User: Which surface of the target does this minibinder cover? The target is a polymerase beta nucleotidyltransferase domain-containing protein, or perhaps one domain of it.
Target sequence: MLDKDQSAKIVNFAKAYPEISAVYLFGSHALGHPRSKSDIDLGILFHKDMDAFTRISMETEISNLLKKDVDLVDMRKSSPFLCHQIYKYGKFIYHDGSNFPFQFRASSIREYLDTNYLRTKRRANRYG
Starting binder: NSSSASSSEEAAEIARNIERIRELIQIVRRLIDAAGLDEEEKDVLRFILRFLEEIVEFAERNPQNSNALIQRIFDLLVKLMDLALADDDDQ

Co-folded model of the target and the binder:
């Protein structure tokens, strides 16, 4: 996946941007289909909504830094299901020491439970 | 002096809430184990419960500004309890 040098580069990159609260490394199976075009998938948790140009610029910058094709996933704009997959199968490689990554994860889990995954499964089991 | 007393009171309240959360986690774990859910569903709830245990440890080490996080933990524990107690096979 990533070697120590690449992980350190990602951490140093994240430290330079106070907008970044947490970074997760995850595989393409967490997205539900392989992404053969990207070498690295990063889930980034921002403290606030970021404009698209800033996110694209960050993606380009870290891709150049690692000399790899990096796909940045903005976790604030991701579904609760995708966030749950990132938490379950991904690796938490950076956080800024604030409470925000844990508060956001708690909110994502609540929304995941509220989107009726378990209730939908129970309804299917009753009829199947 | 009053500032010192206020800070001591806040630390004590946080410690009491963490202890209550740990007690509730144990109750919820038993409810999940006894629930009328299949093992896949129980595993999802157990995974979420382990996350709540991790948040409690973080809040204990970082008590400043943890009140909102503590409230979210309580809300999630109530939700997990509701899911574990939901017996609607007769409905």
């Amino acid at each position: 996946m990533l070697d120590k040098d690449q992980s350190a580069k990602i951490v140093n990159f994240a430290k330079a941007y106070p907008e970044i609260s947490a970074v997760y490394l995850f595989g393409s199976h967490a997205l539900g289909h392989p992404r053969s075009k990207s070498d690295i998938d990063l889930g980034i948790l921002f403290h606030k909504d970021m404009d698209a140009f800033t996110r694209i610029s960050m993606e380009t910058e870290i891709s150049n830094l690692l000399k790899k094709d990096v796909d940045l996933v903005d976790m604030r704009k991701s579904s609760p299901f995708l966030c749950h997959q990132i938490y379950k199968y991904g690796k938490f490689i950076y956080h800024d020491g604030s409470n925000f990554p844990f508060q956001f994860r708690a909110s994502s889990i609540r929304e995941y439970l509220d989107t009726n995954y378990l209730r939908t499964k129970r309804r299917a089991n009753r009829y199947g | 002096n009053s500032s010192s007393a206020s800070s001591s009171e806040e630390a004590a309240e946080i410690a009491r809430n963490i202890e209550r959360i740990r007690e509730l986690i144990q109750i919820v774990r038993r409810l999940i184990d006894a629930a009328g859910l299949d093992e896949e569903e129980k595993d999802v709830l157990r995974f979420i419960l382990r996350f709540l245990e991790e948040i409690v440890e973080f809040a204990e080490r970082n008590p400043q500004n943890s009140n909102a996080l503590i409230q979210r933990i309580f809300d999630l524990l109530v939700k997990l309890m509701d899911l574990a107690l939901a017996d609607d096979d007769d409905q």

Advisor: Mostly a helical one. The target offers a greasy strip, Phe102, Ala106, Ile109 and Leu113, edged by polar and charged residues such as Gln103, Arg105, Arg110 and Asp114. His84, Tyr87 and Lys88 lie on one side, and the loop residues Gly97 and Ser98 at one end. The binder lays its second and third helices across this surface. Everything here, structures and outcomes alike, is what a structure prediction model expects; none of it is measured, and real binding may differ. Each trial starts from the best design so far, the template.

User: Take Leu76, midway along the binder's third helix. What does arginine in place of Leu76 do?

Advisor: The predicted effect is strongly negative, so the template stays. Leu76 rests against the target's Ala106, Ile109 and Arg110. The model finds no reliable placement for the arginine, so its new contacts can't be read. A likely reason is that a charged side chain suits this largely nonpolar patch poorly, with the target's own Arg110 beside it.

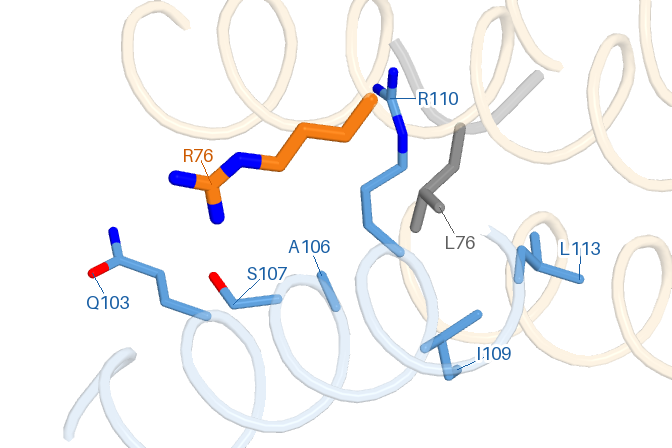
Arginine in place of Leu76, laid onto the earlier design's pose, with the old side chain gray, the new one orange and target residues Gln103, Ala106, Ser107, Ile109, Arg110 and Leu113 blue. These views use one predicted model apiece and draw its polar contacts as dashes; the text follows the consensus of the predictions, so the two can differ.

User: And a swap that stays nonpolar, methionine in place of Leu76?

Advisor: It ranks worse, though not as badly as arginine did, and the template is unchanged. Methionine is also nonpolar, so charge can't be the whole story at this position. Its placement is again unreliable, and the contacts don't explain the loss.

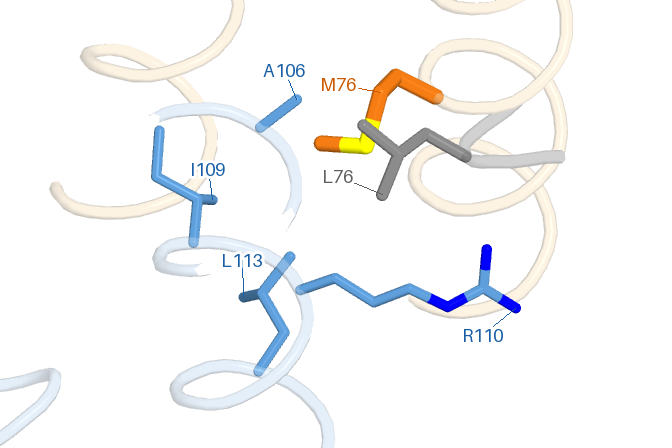
Methionine in place of Leu76, with target residues Ala106, Ile109, Arg110 and Leu113.

User: One turn further along that helix is Lys79. What about glutamate in place of Lys79?

Advisor: This swap ranks worse and is dropped. Lys79 touches the target's Leu113 and forms a salt bridge with its Asp114. Glutamate reverses the charge, which probably trades an attraction to Asp114 for a repulsion, although the model gives no dependable pose to confirm it.

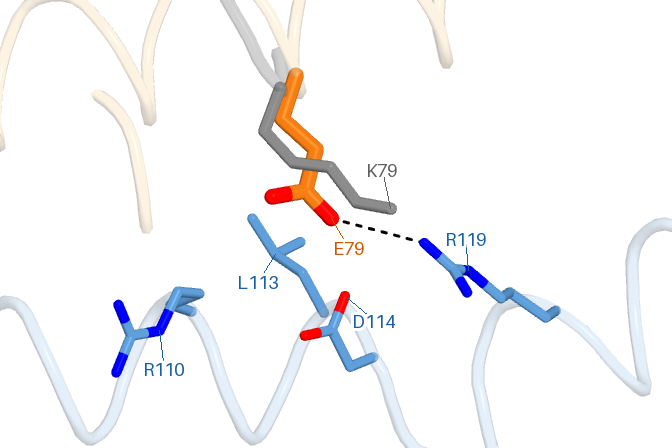
Glutamate in place of Lys79, with target residues Arg110, Leu113, Asp114 and Arg119.

User: Near the start of the third helix, what does serine in place of Ala68 do?

Advisor: Its predicted effect is neutral, and the template stays. Ala68 only grazes the target's Gln103, while Ser68 hydrogen-bonds to it. That extra bond brings no visible benefit, perhaps because Gln103 can satisfy its polar groups in water anyway.

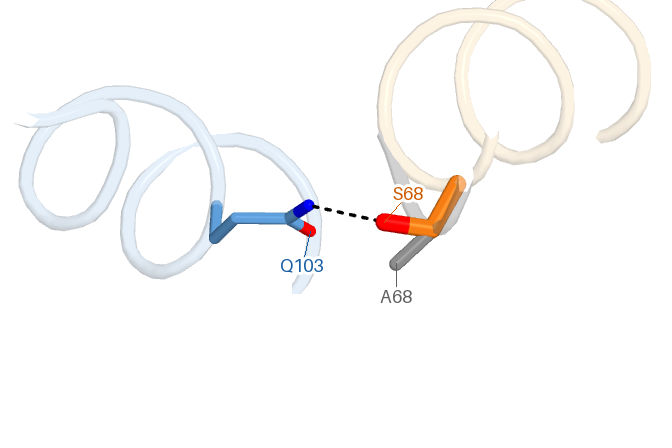
Serine in place of Ala68, with target residue Gln103.

User: Now three swaps together: phenylalanine in place of Leu76, glycine in place of Ala86 and lysine in place of Asp88.

Advisor: Together they rank worse, and none is kept. Ala86 and Asp88, near the end of the third helix, had no steady contact with the target, whereas Leu76 sits on Ala106, Ile109 and Arg110. The bulkier phenylalanine may fit poorly there, but the trial can't separate the three swaps, and none of the new side chains is placed reliably.

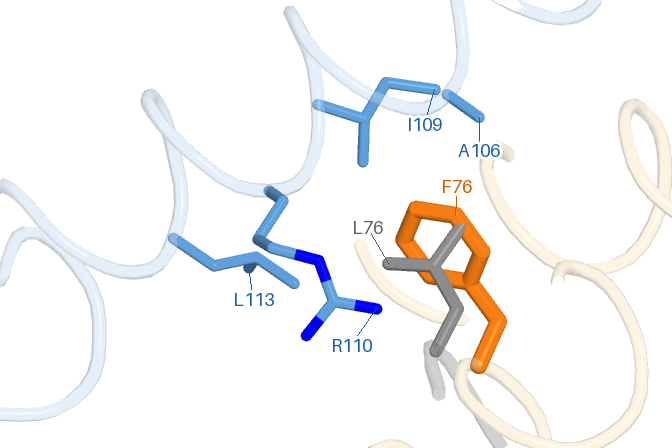
Phenylalanine in place of Leu76, with target residues Ala106, Ile109, Arg110 and Leu113.

User: Arg72 is one turn before Leu76. What happens with glutamine in place of Arg72?

Advisor: The predicted effect is positive, and this design becomes the template. Arg72 touches the target's Gln103 and Ala106 and hydrogen-bonds to Ser107. Gln72 keeps all of that and adds a hydrogen bond to the backbone of Gln103. A neutral polar side chain seems enough here, with no acidic partner for arginine's charge among these contacts.

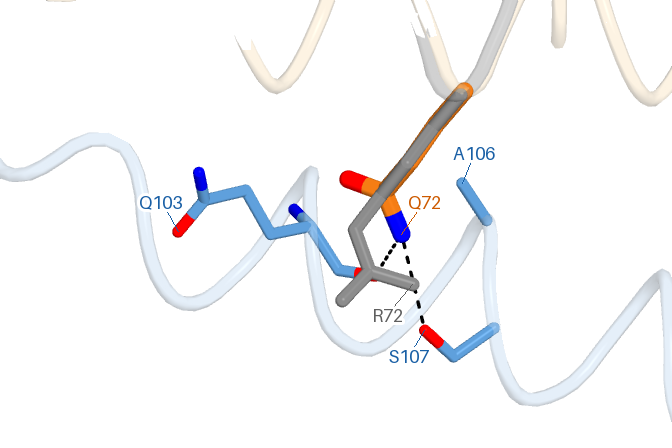
Glutamine in place of Arg72, with target residues Gln103, Ala106 and Ser107.

User: On that new template, what about asparagine in place of Gln64, in the loop between the two helices?

Advisor: No real change is predicted, so the swap isn't carried forward. Both side chains only brush the target's Asn99, which fits a neutral result. Elsewhere, the binder's Asp38 and Glu41 lose contacts with the target's Lys121, and its Ile55 loses Phe102, without a clear penalty.

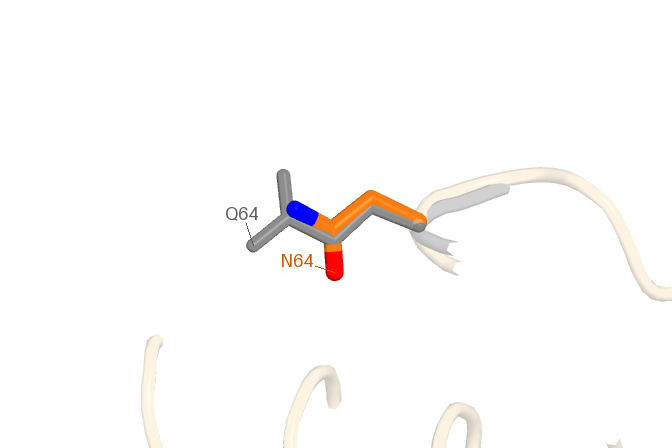
Asparagine in place of Gln64, where no target residue is close enough to be drawn.

User: Next, another set of three: aspartate in place of Glu41, proline in place of Phe51 and glycine in place of Leu76.

Advisor: The set ranks far worse, leaving the template as it was. In the template, Glu41 lies against the target's Leu118 and Lys121, Phe51 against Arg105 and Ile109, and Leu76 in its usual place. Proline tends to break a helix, and Phe51 is within one, so that may contribute. The share of each swap is unknown, and no new side chain has a trustworthy pose.

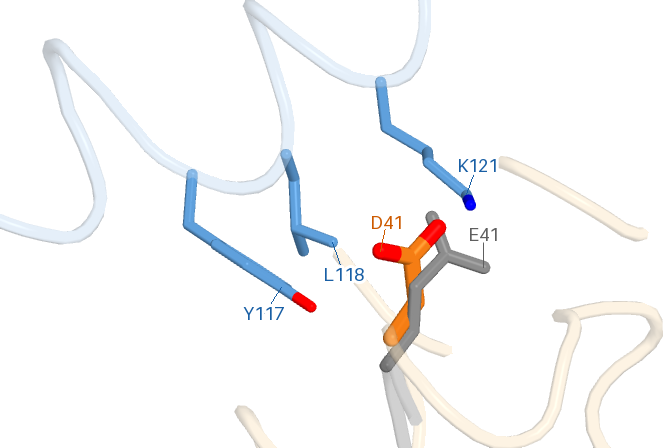
Aspartate in place of Glu41, laid onto the earlier design's pose, with target residues Tyr117, Leu118 and Lys121.

User: And glutamate in place of Asp38, aspartate in place of Phe51 and tyrosine in place of Phe58, all at once?

Advisor: This combination ranks about level with the template, which is retained. Glu38 loses Asp38's salt bridge with the target's Lys121. Asp51 still touches Arg105 and Ile109 and gains a salt bridge with Arg105. Tyr58 keeps Phe58's contacts with Asn99 and Phe102, adding hydrogen bonds to Asn99 and the backbone of Ser98. The binder's Leu45, Ile48 and Leu80 also gain contacts with Leu118, Tyr112 and Leu113. Gains and losses may offset one another, but the trial can't assign them.

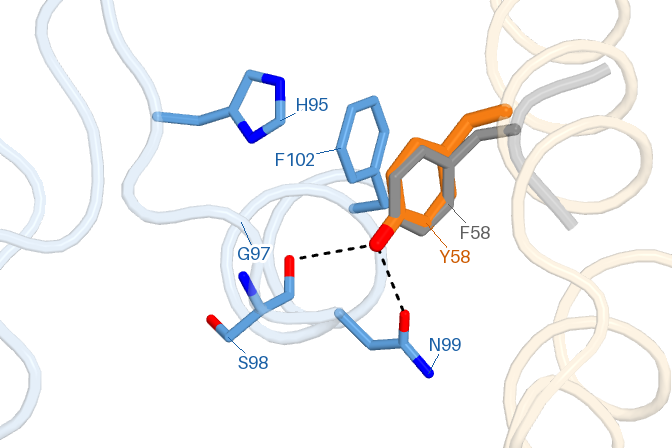
Tyrosine in place of Phe58, with target residues His95, Gly97, Ser98, Asn99 and Phe102.

User: Ile55 faces the target from the second helix. What does methionine in place of Ile55 do?

Advisor: It ranks better and becomes the new template. Ile55 touches only the target's Phe102; Met55 touches both Phe102 and Ala106, and the binder's Phe51 now meets Phe102 too. The longer nonpolar side chain probably covers more of the greasy strip. That outcome comes despite Asp38 and Glu41 losing their contacts with Lys121.

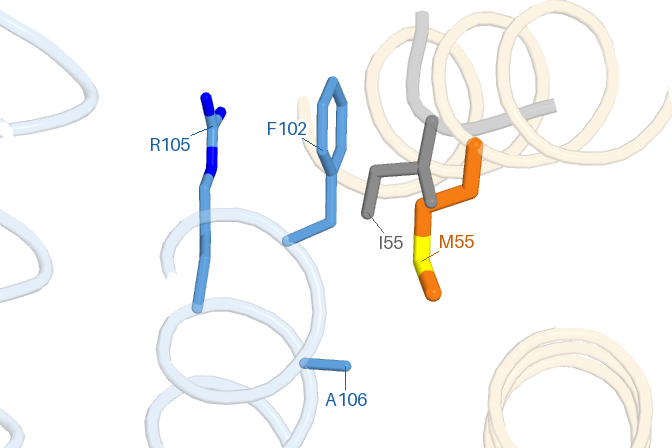
Methionine in place of Ile55, with target residues Phe102, Arg105 and Ala106.

User: At the beginning of the second helix, what about glycine in place of Glu41?

Advisor: The predicted effect is negative, and the template holds. Glu41 now rests on the target's Leu118 and Arg122, while Gly41 only skims Leu118 and Lys121. Glycine lacks the acidic side chain that suits this basic edge, a plausible cause. New contacts from the binder's Asp38 and Glu40 to Lys121, including a backbone-to-backbone hydrogen bond from Asp38, don't make up for it.

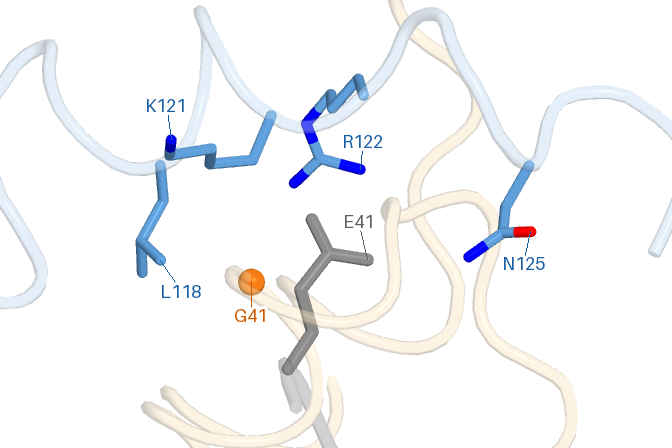
Glycine in place of Glu41, with target residues Leu118, Lys121, Arg122 and Asn125.

User: Then glutamine in place of Glu54, leucine in place of Ala68 and tryptophan in place of Leu69?

Advisor: Far worse, so all three are dropped. Trp69 touches the same target residues as Leu69 did, Asn99, Phe102 and Gln103, while Gln54 and Leu68 lose the slight contacts of their predecessors. The binder's Asn65 loses its backbone hydrogen bond to Asn99, Gln72 its bond to the backbone of Gln103, and Ile48 its contact with Leu113. Some new contacts form, from Val44, Lys79 and Leu80. Added bulk at 68 and 69 may disturb the fit, but no single swap can be blamed.

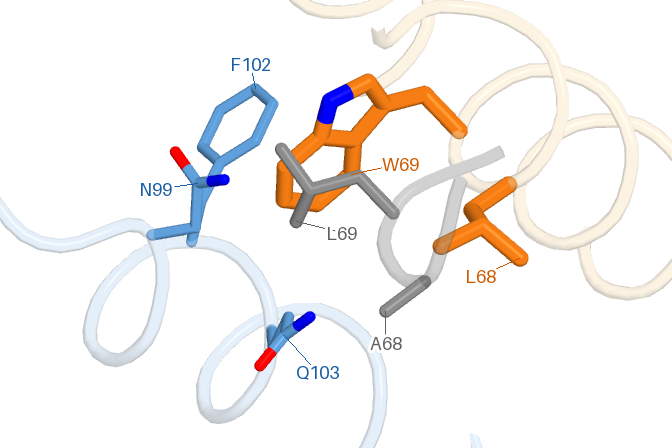
Tryptophan in place of Leu69 and leucine in place of Ala68, with target residues Asn99, Phe102 and Gln103.

User: What does tyrosine in place of Phe58 do on its own?

Advisor: Essentially nothing to the ranking, and the template keeps Phe58. Tyr58 retains the contacts with the target's Asn99 and Phe102 and adds hydrogen bonds to Asn99 and the backbone of Gly97. Both side chains are aromatic, which may be what matters most here.

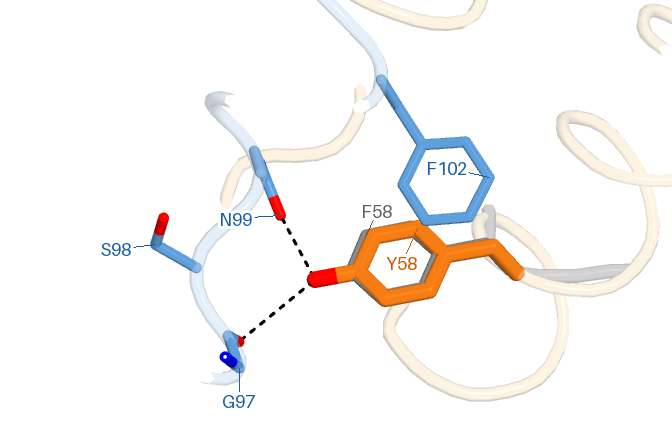
Tyrosine in place of Phe58, with target residues Gly97, Ser98, Asn99 and Phe102.

User: And glutamate in place of Asp38 alone, in the loop before the second helix?

Advisor: The ranking barely moves, and the swap isn't adopted. Neither side chain has a steady contact with the target in this comparison, and both carry the same charge, so a neutral effect is unsurprising.

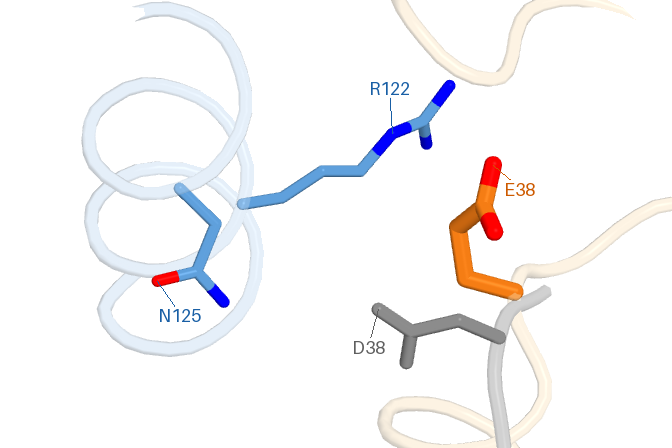
Glutamate in place of Asp38, with target residues Arg122 and Asn125.

User: Next come glutamine in place of Leu37, arginine in place of Glu40 and phenylalanine in place of Lys79.

Advisor: The predicted effect is strongly negative, and the template is kept. The binder shifts on the target. Leu37 gives up its contact with Arg122, Glu40 its salt bridge with Lys121, and Lys79 its salt bridge with Asp114. Phe79 instead touches Arg110, Leu113 and Leu118. Losing two charge pairs may weigh more than the added nonpolar contact, though the swaps can't be judged separately.

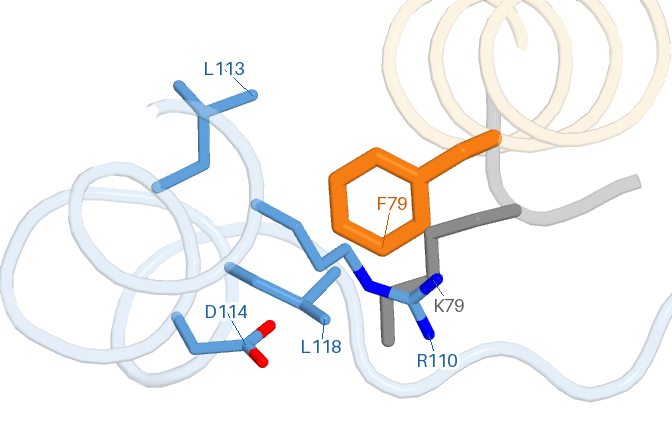
Phenylalanine in place of Lys79, with target residues Arg110, Leu113, Asp114 and Leu118.

User: What about aspartate in place of Val44, leucine in place of Phe51 and glycine in place of Asp82?

Advisor: This trio ranks better and becomes the template. Val44 barely met the target; Asp44 hydrogen-bonds to His84 and Tyr112. Leu51 gives up Phe102 and Ala106 but keeps Arg105 and Ile109 and reaches Tyr87. Position 82 has no steady contact before or after. The binder's Ile48 also gains His84 and Tyr112, and its Glu54 a salt bridge with Arg105. The new polar contacts may help, but credit can't be divided among the three.

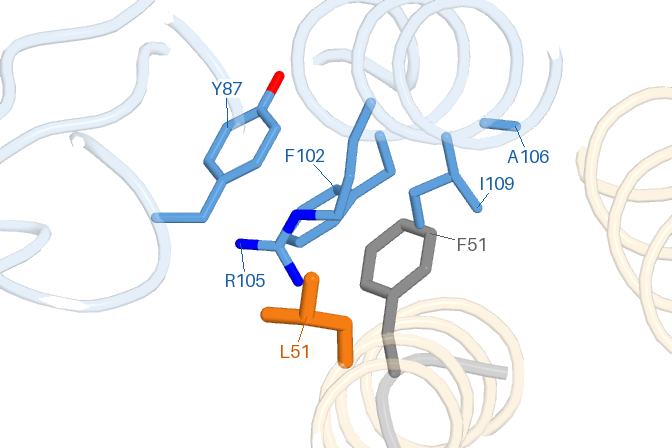
Leucine in place of Phe51, with target residues Tyr87, Phe102, Arg105, Ala106 and Ile109.

User: Which design ends up best, and how does it compare with the start?

Advisor: The design from that trial is the overall best, and it ranks far better than the start. It carries Asp44, Leu51, Met55, Gln72 and Gly82.
Final binder: NSSSASSSEEAAEIARNIERIRELIQIVRRLIDAAGLDEEEKDDLRFILRLLEEMVEFAERNPQNSNALIQQIFDLLVKLMGLALADDDDQ

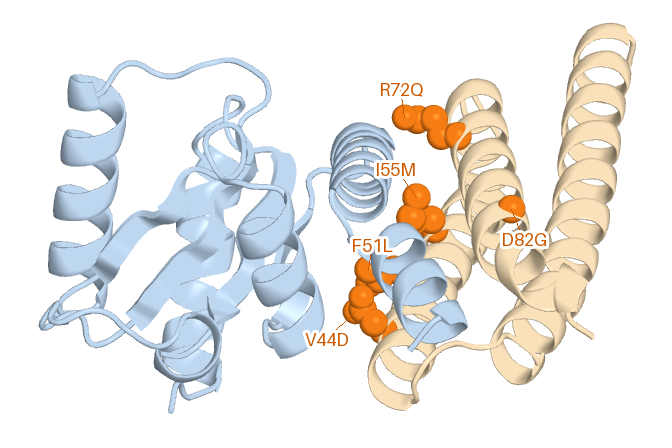
The whole final complex, with the target pale blue, the binder pale orange and the side chains that differ from the start shown as orange spheres.

User: So what does this target want from a binder?

Advisor: The predictions favor two helices that cover the target's greasy strip with nonpolar side chains and meet its polar edges with matching partners. Position 76 calls for leucine: arginine and methionine each rank worse alone, and phenylalanine and glycine appear only in losing sets. Position 55 favors methionine over isoleucine, and position 58 accepts phenylalanine or tyrosine equally.

At the edges, lysine at 79 suits the target's Asp114. Glutamate there ranks worse, and phenylalanine belongs to a set that fails. Glutamine at 72 is preferred to arginine, and glutamate at 41 to glycine. Aspartate at 44 and leucine at 51 look promising, but they arrive together, so their separate value is open; aspartate at 51 also sits in a neutral set.

Avoid a charge at 76 and an acidic residue at 79, and be wary of extra bulk at 68 and 69, where the evidence is only a combined trial. An added hydrogen bond is no guarantee either: serine at 68 and tyrosine at 58 each gain one without ranking better.